Tuning a helical minibinder against a bacterial ABM domain

The surface covered on this target, a bacterial ABM domain-containing protein, had two characters. One part was a hydrophobic patch of aliphatic side chains and tyrosines. The other was a polar loop that offered an arginine and exposed backbone. A 90-residue minibinder lay across both, using its first two helices.

Target sequence: MVVKVMIKRKIKEGKAREVFALLNKFRSDAMNQRGYISGETLINHDDPMEILVVSMWQGMENWLKWKENPERLANETLLEKWLEGPTTYVSYVYSTYYAQFAKKK

Starting binder: NDPPVPLSPEAKAVFKRLRPVSKRILRLQLNGGSPEDIEDAEEFAELVSDTVFDGSVSASDLRKIKRLARKFRGEFEPDEQEVLRELLAL

Folding the sequences together gives this model.
């Protein structure tokens, strides 16, 4: 079941270059992971310090293996010092799966 | 008995070029395909991706990849027709 993962970060003023450098590395490394489909990095039109990464994975297990990868976690820890508050993660599935997905809950 | 067979360098190149096509087809089907077409597109993308990662493919999986590629042949863009022909020739 394909998953879309929404990753929201708020950047500290003056830290955009450092943050985007790490986000580019995350995307490059994610592209080499089993089950990766695609990724986009978006900027909130009304708040240029709010960044949204939208990534698609073939399954939740693929995303969780990458999310919990030790090298990724070390870079997330480095990234935290340039952020206003915690990174938020929200995972979605396509509505075409609704009947199948709701039965498992 | 259906063991995976290592890919030749030529077959590896075909599967590497096929991988982005399979992912694009999956995204297209998720945005308007039937439940059956979505399931088939998921399987197509998974089989192609696993073949690239493993460097090998079983005869039954290769047949399934070819069948799914033929099902979705209308979704191959003009510049992707060569990789489709090369796949079907494996």
């Amino acid at each position: 079941m394909v998953v879309k993962v929404m990753i929201k970060r708020k950047i500290k003023e003056g830290k955009a270059r450092e943050v985007f450098a790490l986000l580019n590395k995350f995307r490059s490394d994610a592209m080499n992971q089993r089950g990766y489909i695609s990724g986009e990095t978006l900027i909130n039109h009304d708040d240029p310090m709010e960044i949204l990464v939208v990534s698609m994975w073939q399954g939740m297990e693929n995303w969780l293996k990458w999310k919990e990868n030790p090298e990724r976690l070390a870079n997330e820890t480095l990234l935290e010092k340039w952020l206003e508050g915690p990174t938020t993660y929200v995972s979605y599935v396509y509505s075409t799966y609704y009947a199948q997905f709701a039965k498992k809950k | 008995n259906d063991p995976p067979v290592p890919l030749s360098p030529e077959a590896k190149a075909v599967f590497k070029r096929l991988r982005p096509v399979s992912k694009r087809i999956l995204r297209l089907q998720l945005n308007g395909g039937s439940p059956e077409d979505i399931e088939d597109a998921e399987e197509f993308a998974e089989l192609v991706s696993d073949t690239v990662f493993d460097g090998s493919v079983s005869a039954s999986d290769l047949r399934k990849i070819k069948r799914l590629a033929r099902k979705f042949r209308g979704e191959f863009e003009p510049d992707e027709q060569e990789v489709l022909r090369e796949l079907l020739a494996l």

The patch comprised target Val2, Ile37, Met56, Tyr94, Thr96 and Tyr97, while the loop ran from Gln33 through Arg34 and Gly35 to Tyr36. All structures and effects on binding here were computed, not measured. Each mutant was made from the best design so far, the incumbent, and compared with it.

The first mutant combined Leu30Arg and Phe53Glu. Binder Leu30, on helix 1, had nestled against target Val2, Tyr94 and Tyr97, while Phe53, on helix 2, lay along target Asn32, Gln33 and Arg34. Bearing these substitutions, the binder was predicted to bind far less strongly. It had no reliable pose, plausibly because charges had replaced two hydrophobic contacts.

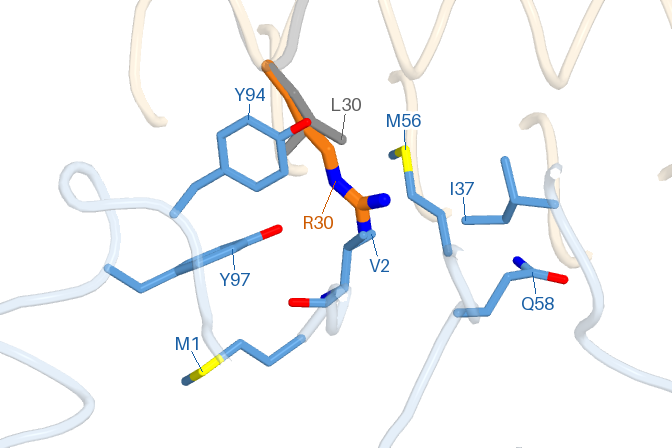
Leu30Arg overlaid on the earlier pose near target Val2, Tyr94 and Tyr97, with the old side chain gray, the new one orange and target residues blue. Throughout, dashed lines are the polar contacts of just the one model drawn; the text counts only contacts that most of the models share.

Ile38Tyr changed a helix 2 residue that rested on target Thr96. For this mutant, predicted binding was lower. Its placement was uncertain, but the site may suit a compact hydrophobic side chain better than a large ring.

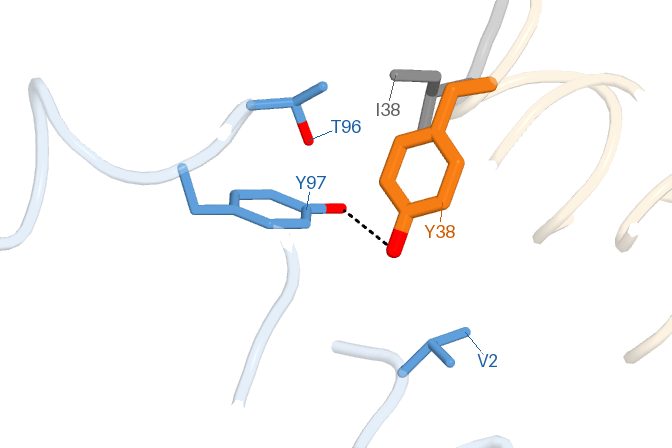
Ile38Tyr beside target Val2, Thr96 and Tyr97.

Leu30His and Glu42Pro altered the leucine on the patch and a helix 2 glutamate that touched target Val2 and hydrogen-bonded to Tyr97. With both, the binder was expected to bind far less tightly. No dependable pose emerged. Histidine is more polar than leucine and proline disrupts helices, so either could have been responsible.

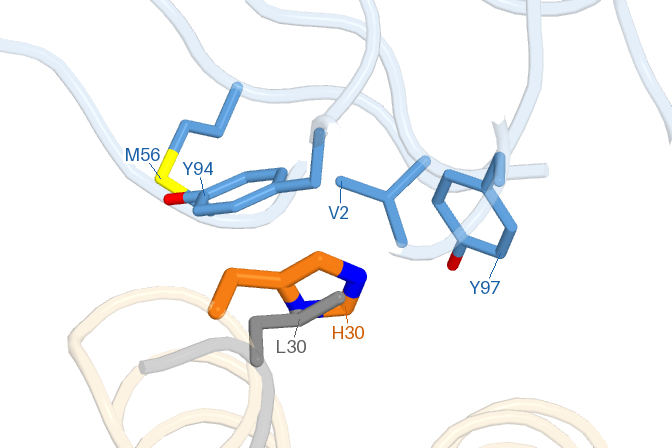
Leu30His overlaid on the earlier pose, with target Val2, Met56, Tyr94 and Tyr97.

Asn31Arg replaced a helix 1 residue that grazed target Tyr94, and Glu39Ala a helix 2 residue with no lasting target contact. In this variant, the modelled interaction was strengthened, and it became the incumbent. Neither new side chain held a steady contact, so the contacts did not explain the gain.

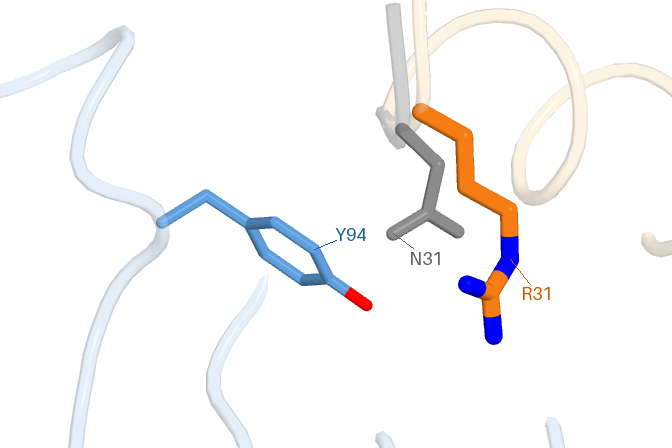
Asn31Arg near target Tyr94.

Leu30Tyr enlarged the leucine on the patch, while Asp54Gln neutralized a helix 2 residue that formed a salt bridge with target Arg34. Bearing the pair, the binder was predicted to bind much less strongly. It could not be placed with confidence. Crowding at the patch and loss of the charge pair were both possible causes.

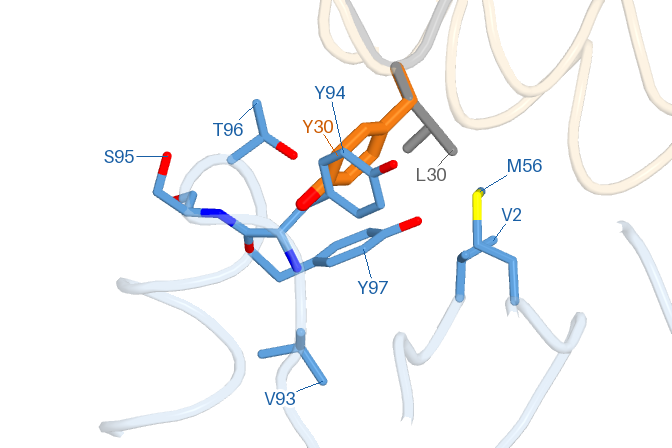
Leu30Tyr overlaid on the earlier pose, near target Val2, Met56, Tyr94 and Tyr97.

Arg17Lys exchanged one positive residue for another at a helix 1 position without a steady target partner. For this mutant, computed binding was lower. The lysine had no partner either, leaving the loss unexplained.

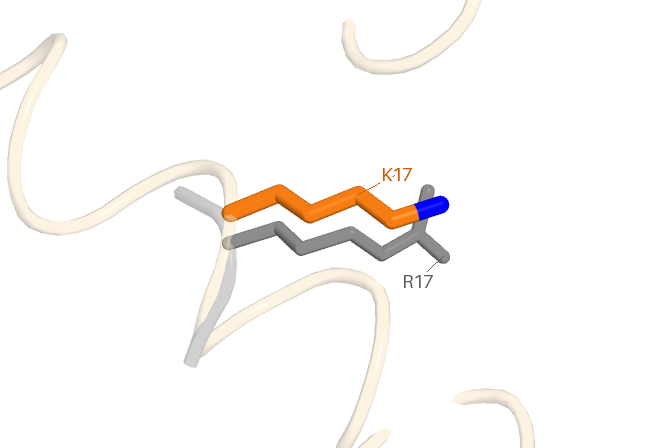
Arg17Lys, with no target residue close enough to draw.

Glu46Gln changed a helix 2 residue that brushed target Gln58, and Phe53Asp removed the ring lying along target Asn32 to Arg34. With these mutations, the binder was expected to bind far less tightly, and its pose was unresolved. As with Phe53Glu, an acid may have been a poor substitute for a broad ring, though neither mutation was tested alone.

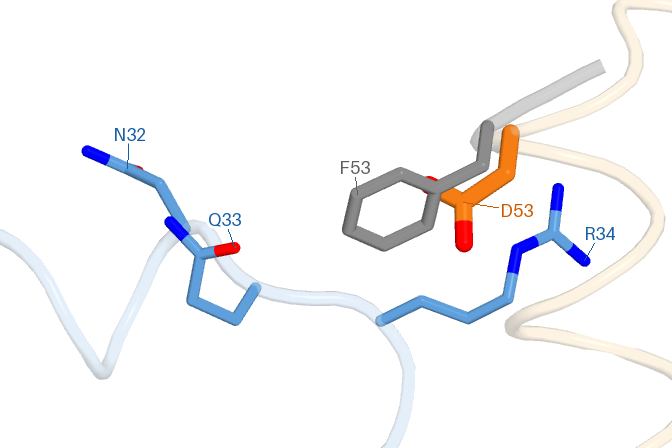
Phe53Asp beside target Asn32, Gln33 and Arg34.

Pro3Glu fell in the loop at the binder's N terminus, where the proline made no regular target contact. The modelled interaction was essentially preserved, and the incumbent stayed. The glutamate likewise found nothing to hold.

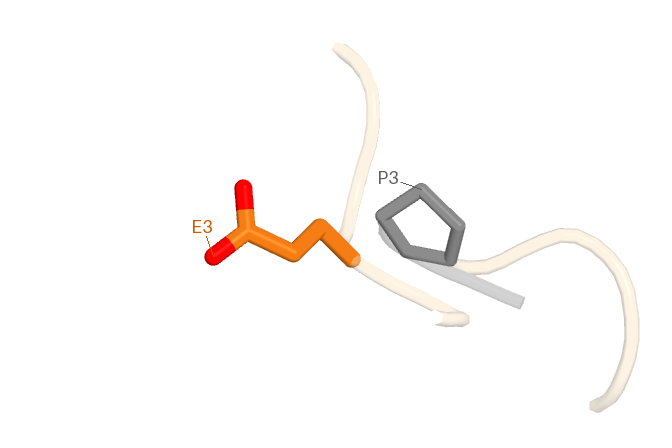
Pro3Glu, with no target residue in drawing range.

Leu30Tyr returned with Glu46Asp, altering the leucine against target Val2, Tyr94 and Tyr97 and the glutamate near target Gln58. The binder was predicted to bind far less strongly, with no trustworthy pose. Every mutant lacking Leu30 had fared badly, suggesting a snug site sized for leucine, although each carried a second mutation.

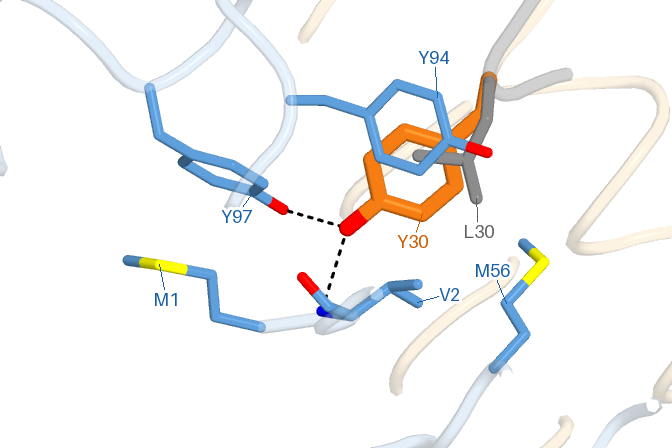
Leu30Tyr among target Met1, Val2, Met56, Tyr94 and Tyr97.

Ile38Thr put a smaller, more polar side chain where isoleucine met target Thr96. For this mutant, predicted binding was lower. Thr38 lost that contact, and although binder Glu42 gained a hydrogen bond to the backbone of target Met1, it apparently did not make up for the missing packing.

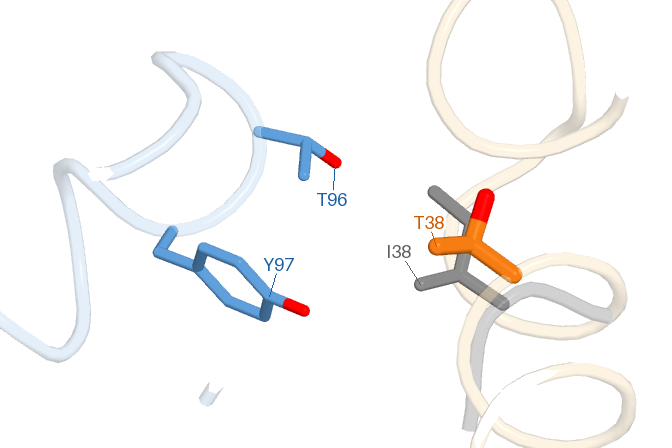
Ile38Thr near target Thr96 and Tyr97.

Arg27Ile changed a helix 1 residue lying over target Ile37 and Met56, and Glu42Lys reversed the charge of the residue bonded to target Tyr97. With both, the binder was expected to bind about as tightly, so neither was kept. Ile27 reached only Ile37, while Lys42 lay against target Met1, Val2 and Gln58, hydrogen-bonding to the glutamine's side chain and backbone. Binder Glu46 also settled against Gln58, but Arg19 lost a bond to the target's Gln33 backbone and Leu26 left target Val2. Gains and losses seemed to cancel.

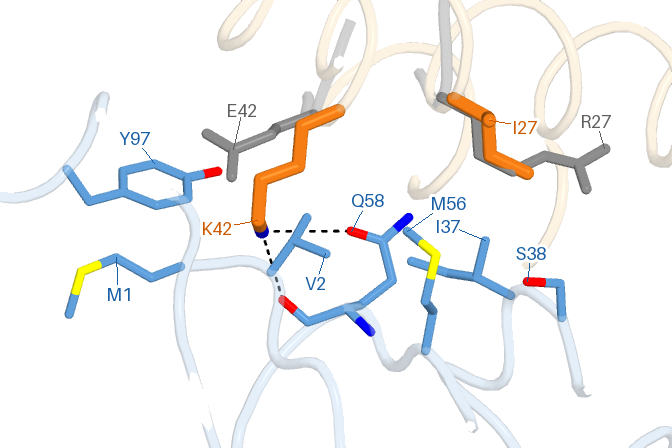
Glu42Lys and Arg27Ile with target Met1, Val2, Ile37, Met56, Gln58 and Tyr97.

Ile38Glu and Asp54Ser replaced the binder's contact with target Thr96 and a salt bridge partner of target Arg34. In this variant, the modelled interaction was greatly weakened. No clear pose remained, perhaps because the hold on both patch and loop had loosened at once.

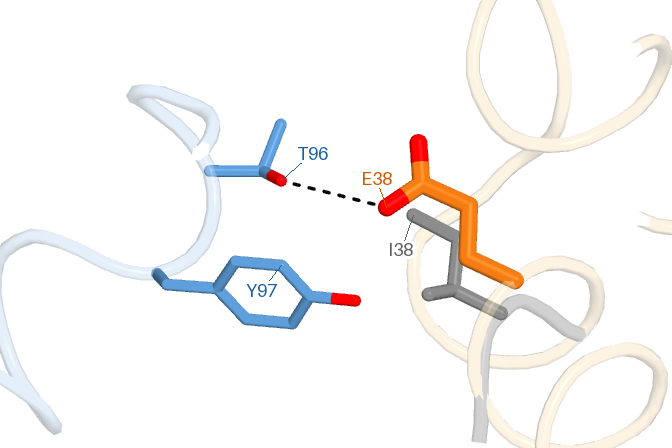
Ile38Glu near target Thr96 and Tyr97.

Ser49Asp changed a helix 2 serine that only skimmed target Arg34, Gly35 and Gln58. Bearing this substitution, the binder was predicted to bind far more strongly, and it became the incumbent. Asp49 hydrogen-bonded to the backbone of target Gly35. On helix 1, binder Arg19 gained a bond to the backbone of target Met31, and Lys23 one to target Gln58. A carboxylate is a good acceptor for a backbone NH and reaches farther than serine, so it probably anchored the loop, perhaps helped by the nearby positive charge of Arg34.

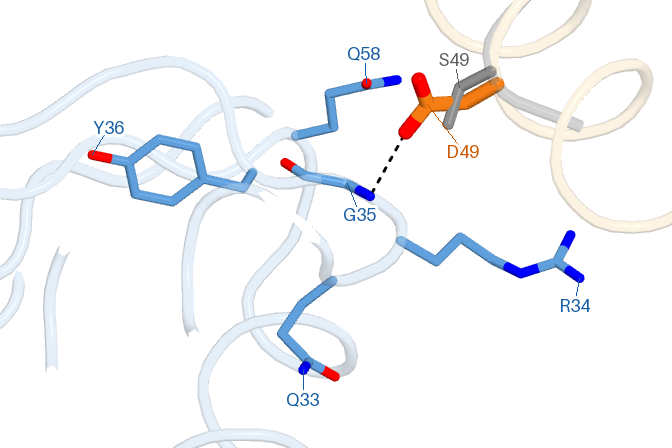
Ser49Asp beside target Gln33, Arg34, Gly35, Tyr36 and Gln58.

Glu46Arg reversed the charge of the residue brushing target Gln58. For this mutant, computed binding was about steady, and the incumbent stood. The arginine made equally faint contact, suggesting that charge mattered little there.

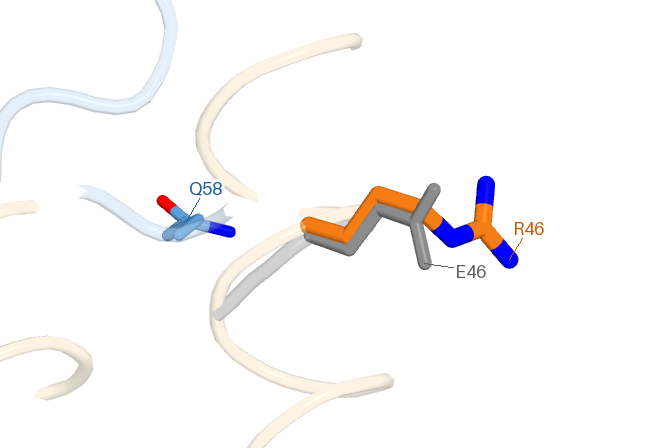
Glu46Arg near target Gln58.

Lys23Leu came with Ile38Tyr. Binder Lys23 had leaned on target Ile37 and hydrogen-bonded to Gln58 and the Tyr36 backbone, while Ile38 met target Thr96. With the pair, the binder was expected to bind less tightly. Leu23 kept the Ile37 contact but could not form the hydrogen bonds, and Tyr38 touched Thr96 and Tyr97. The lost bonds may have hurt, but Ile38Tyr alone had already been unfavorable in an earlier design.

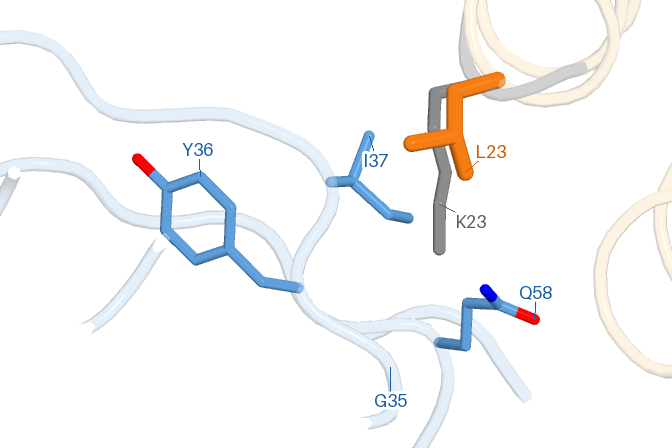
Lys23Leu with target Gly35, Tyr36, Ile37 and Gln58.

Glu46Arg, at the fringe by target Gln58, was paired with Lys64Glu, at a helix 3 position lacking stable target contact. The modelled interaction was roughly preserved, and neither was carried forward. Arg46 still only grazed Gln58, and Glu64 did not engage.

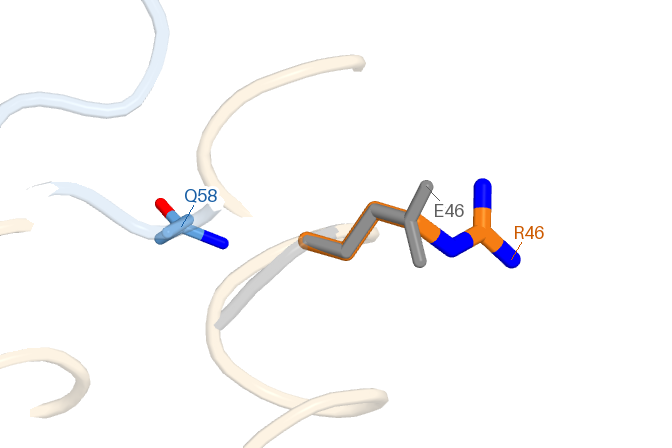
Glu46Arg alongside target Gln58.

Phe72Leu shrank a helix 3 residue with no persistent target contact. The binder was predicted to bind with much the same strength, and the incumbent remained. The leucine also stayed out of the interface.

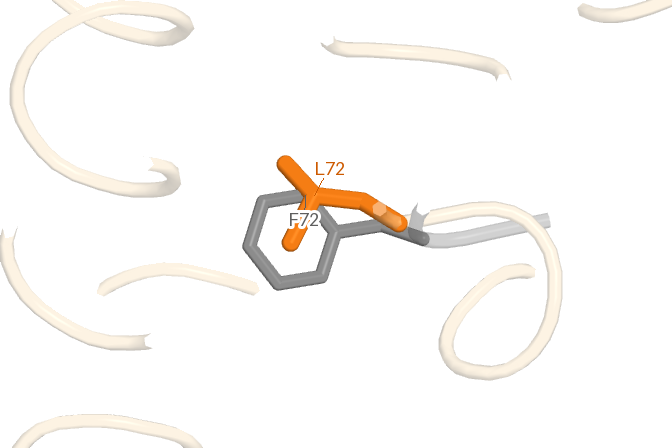
Phe72Leu, with no target residue near enough to show.

Glu46Arg was also combined with Asp79Gly, joining the position near target Gln58 to a helix 4 residue without a target partner. Predicted binding was about level, so the pair was not kept. Arg46 again skimmed Gln58, and Gly79 added no contact.

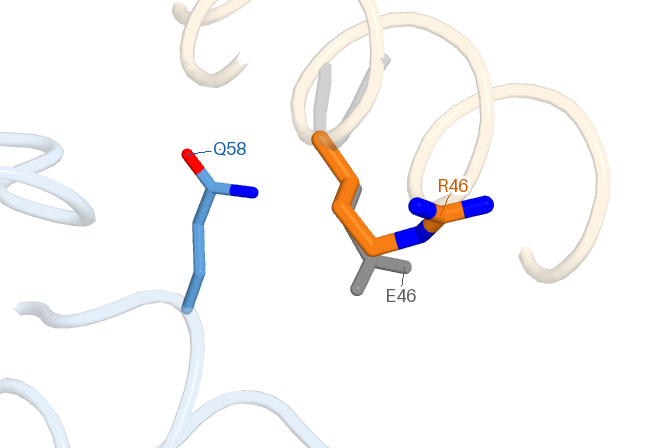
Glu46Arg next to target Gln58.

Lys64Glu alone reversed the charge of the unengaged helix 3 lysine. With it, the binder was expected to bind about as tightly, and the incumbent held. Glu64 made no steady contact, which probably explained the indifference.

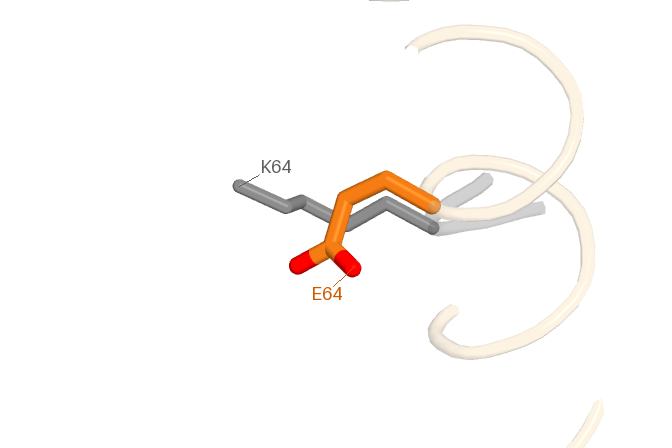
Lys64Glu, with no target residue close enough to appear.

The best design carried Asn31Arg, Glu39Ala and Ser49Asp. It had a confidently modelled interface and was predicted to bind far more strongly than the starting binder.

Final binder: NDPPVPLSPEAKAVFKRLRPVSKRILRLQLRGGSPEDIADAEEFAELVDDTVFDGSVSASDLRKIKRLARKFRGEFEPDEQEVLRELLAL

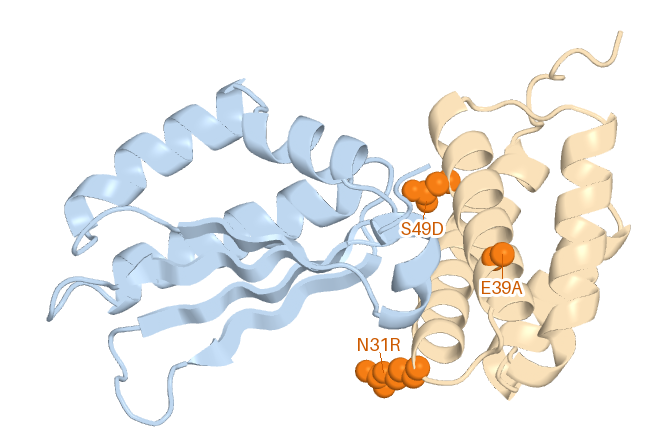
The final complex, with the target pale blue, the binder pale orange and the side chains changed from the start as orange spheres.

At the target's polar loop, the predictions favored acidic side chains and backbone hydrogen bonds: binder Asp49 for Gly35, the clearest single gain, and Asp50 and Asp54 for Arg34, with the ring of Phe53 alongside. Long donors completed this side, with binder Arg19 reaching the backbone of target Met31 and Gln33, and Lys23 reaching target Tyr36 and Gln58.

At the hydrophobic patch, they favored medium-sized aliphatic residues, Leu30 against target Val2, Tyr94 and Tyr97, and Ile38 against target Thr96. Binder Leu26, Arg27 and Glu42 added support, though the latter two could be exchanged together at little cost. Arg17 and the pairing of Arg31 with Ala39 were also preferred, for no visible reason, while the changes tried at 3, 64, 72 and 79, and arginine at 46, mattered little. The predictions argued against bulky or polar replacements at 38 and, on the evidence of double mutants only, against similar changes at 30, acids at 53, proline at 42, and giving up Lys23 or Asp54.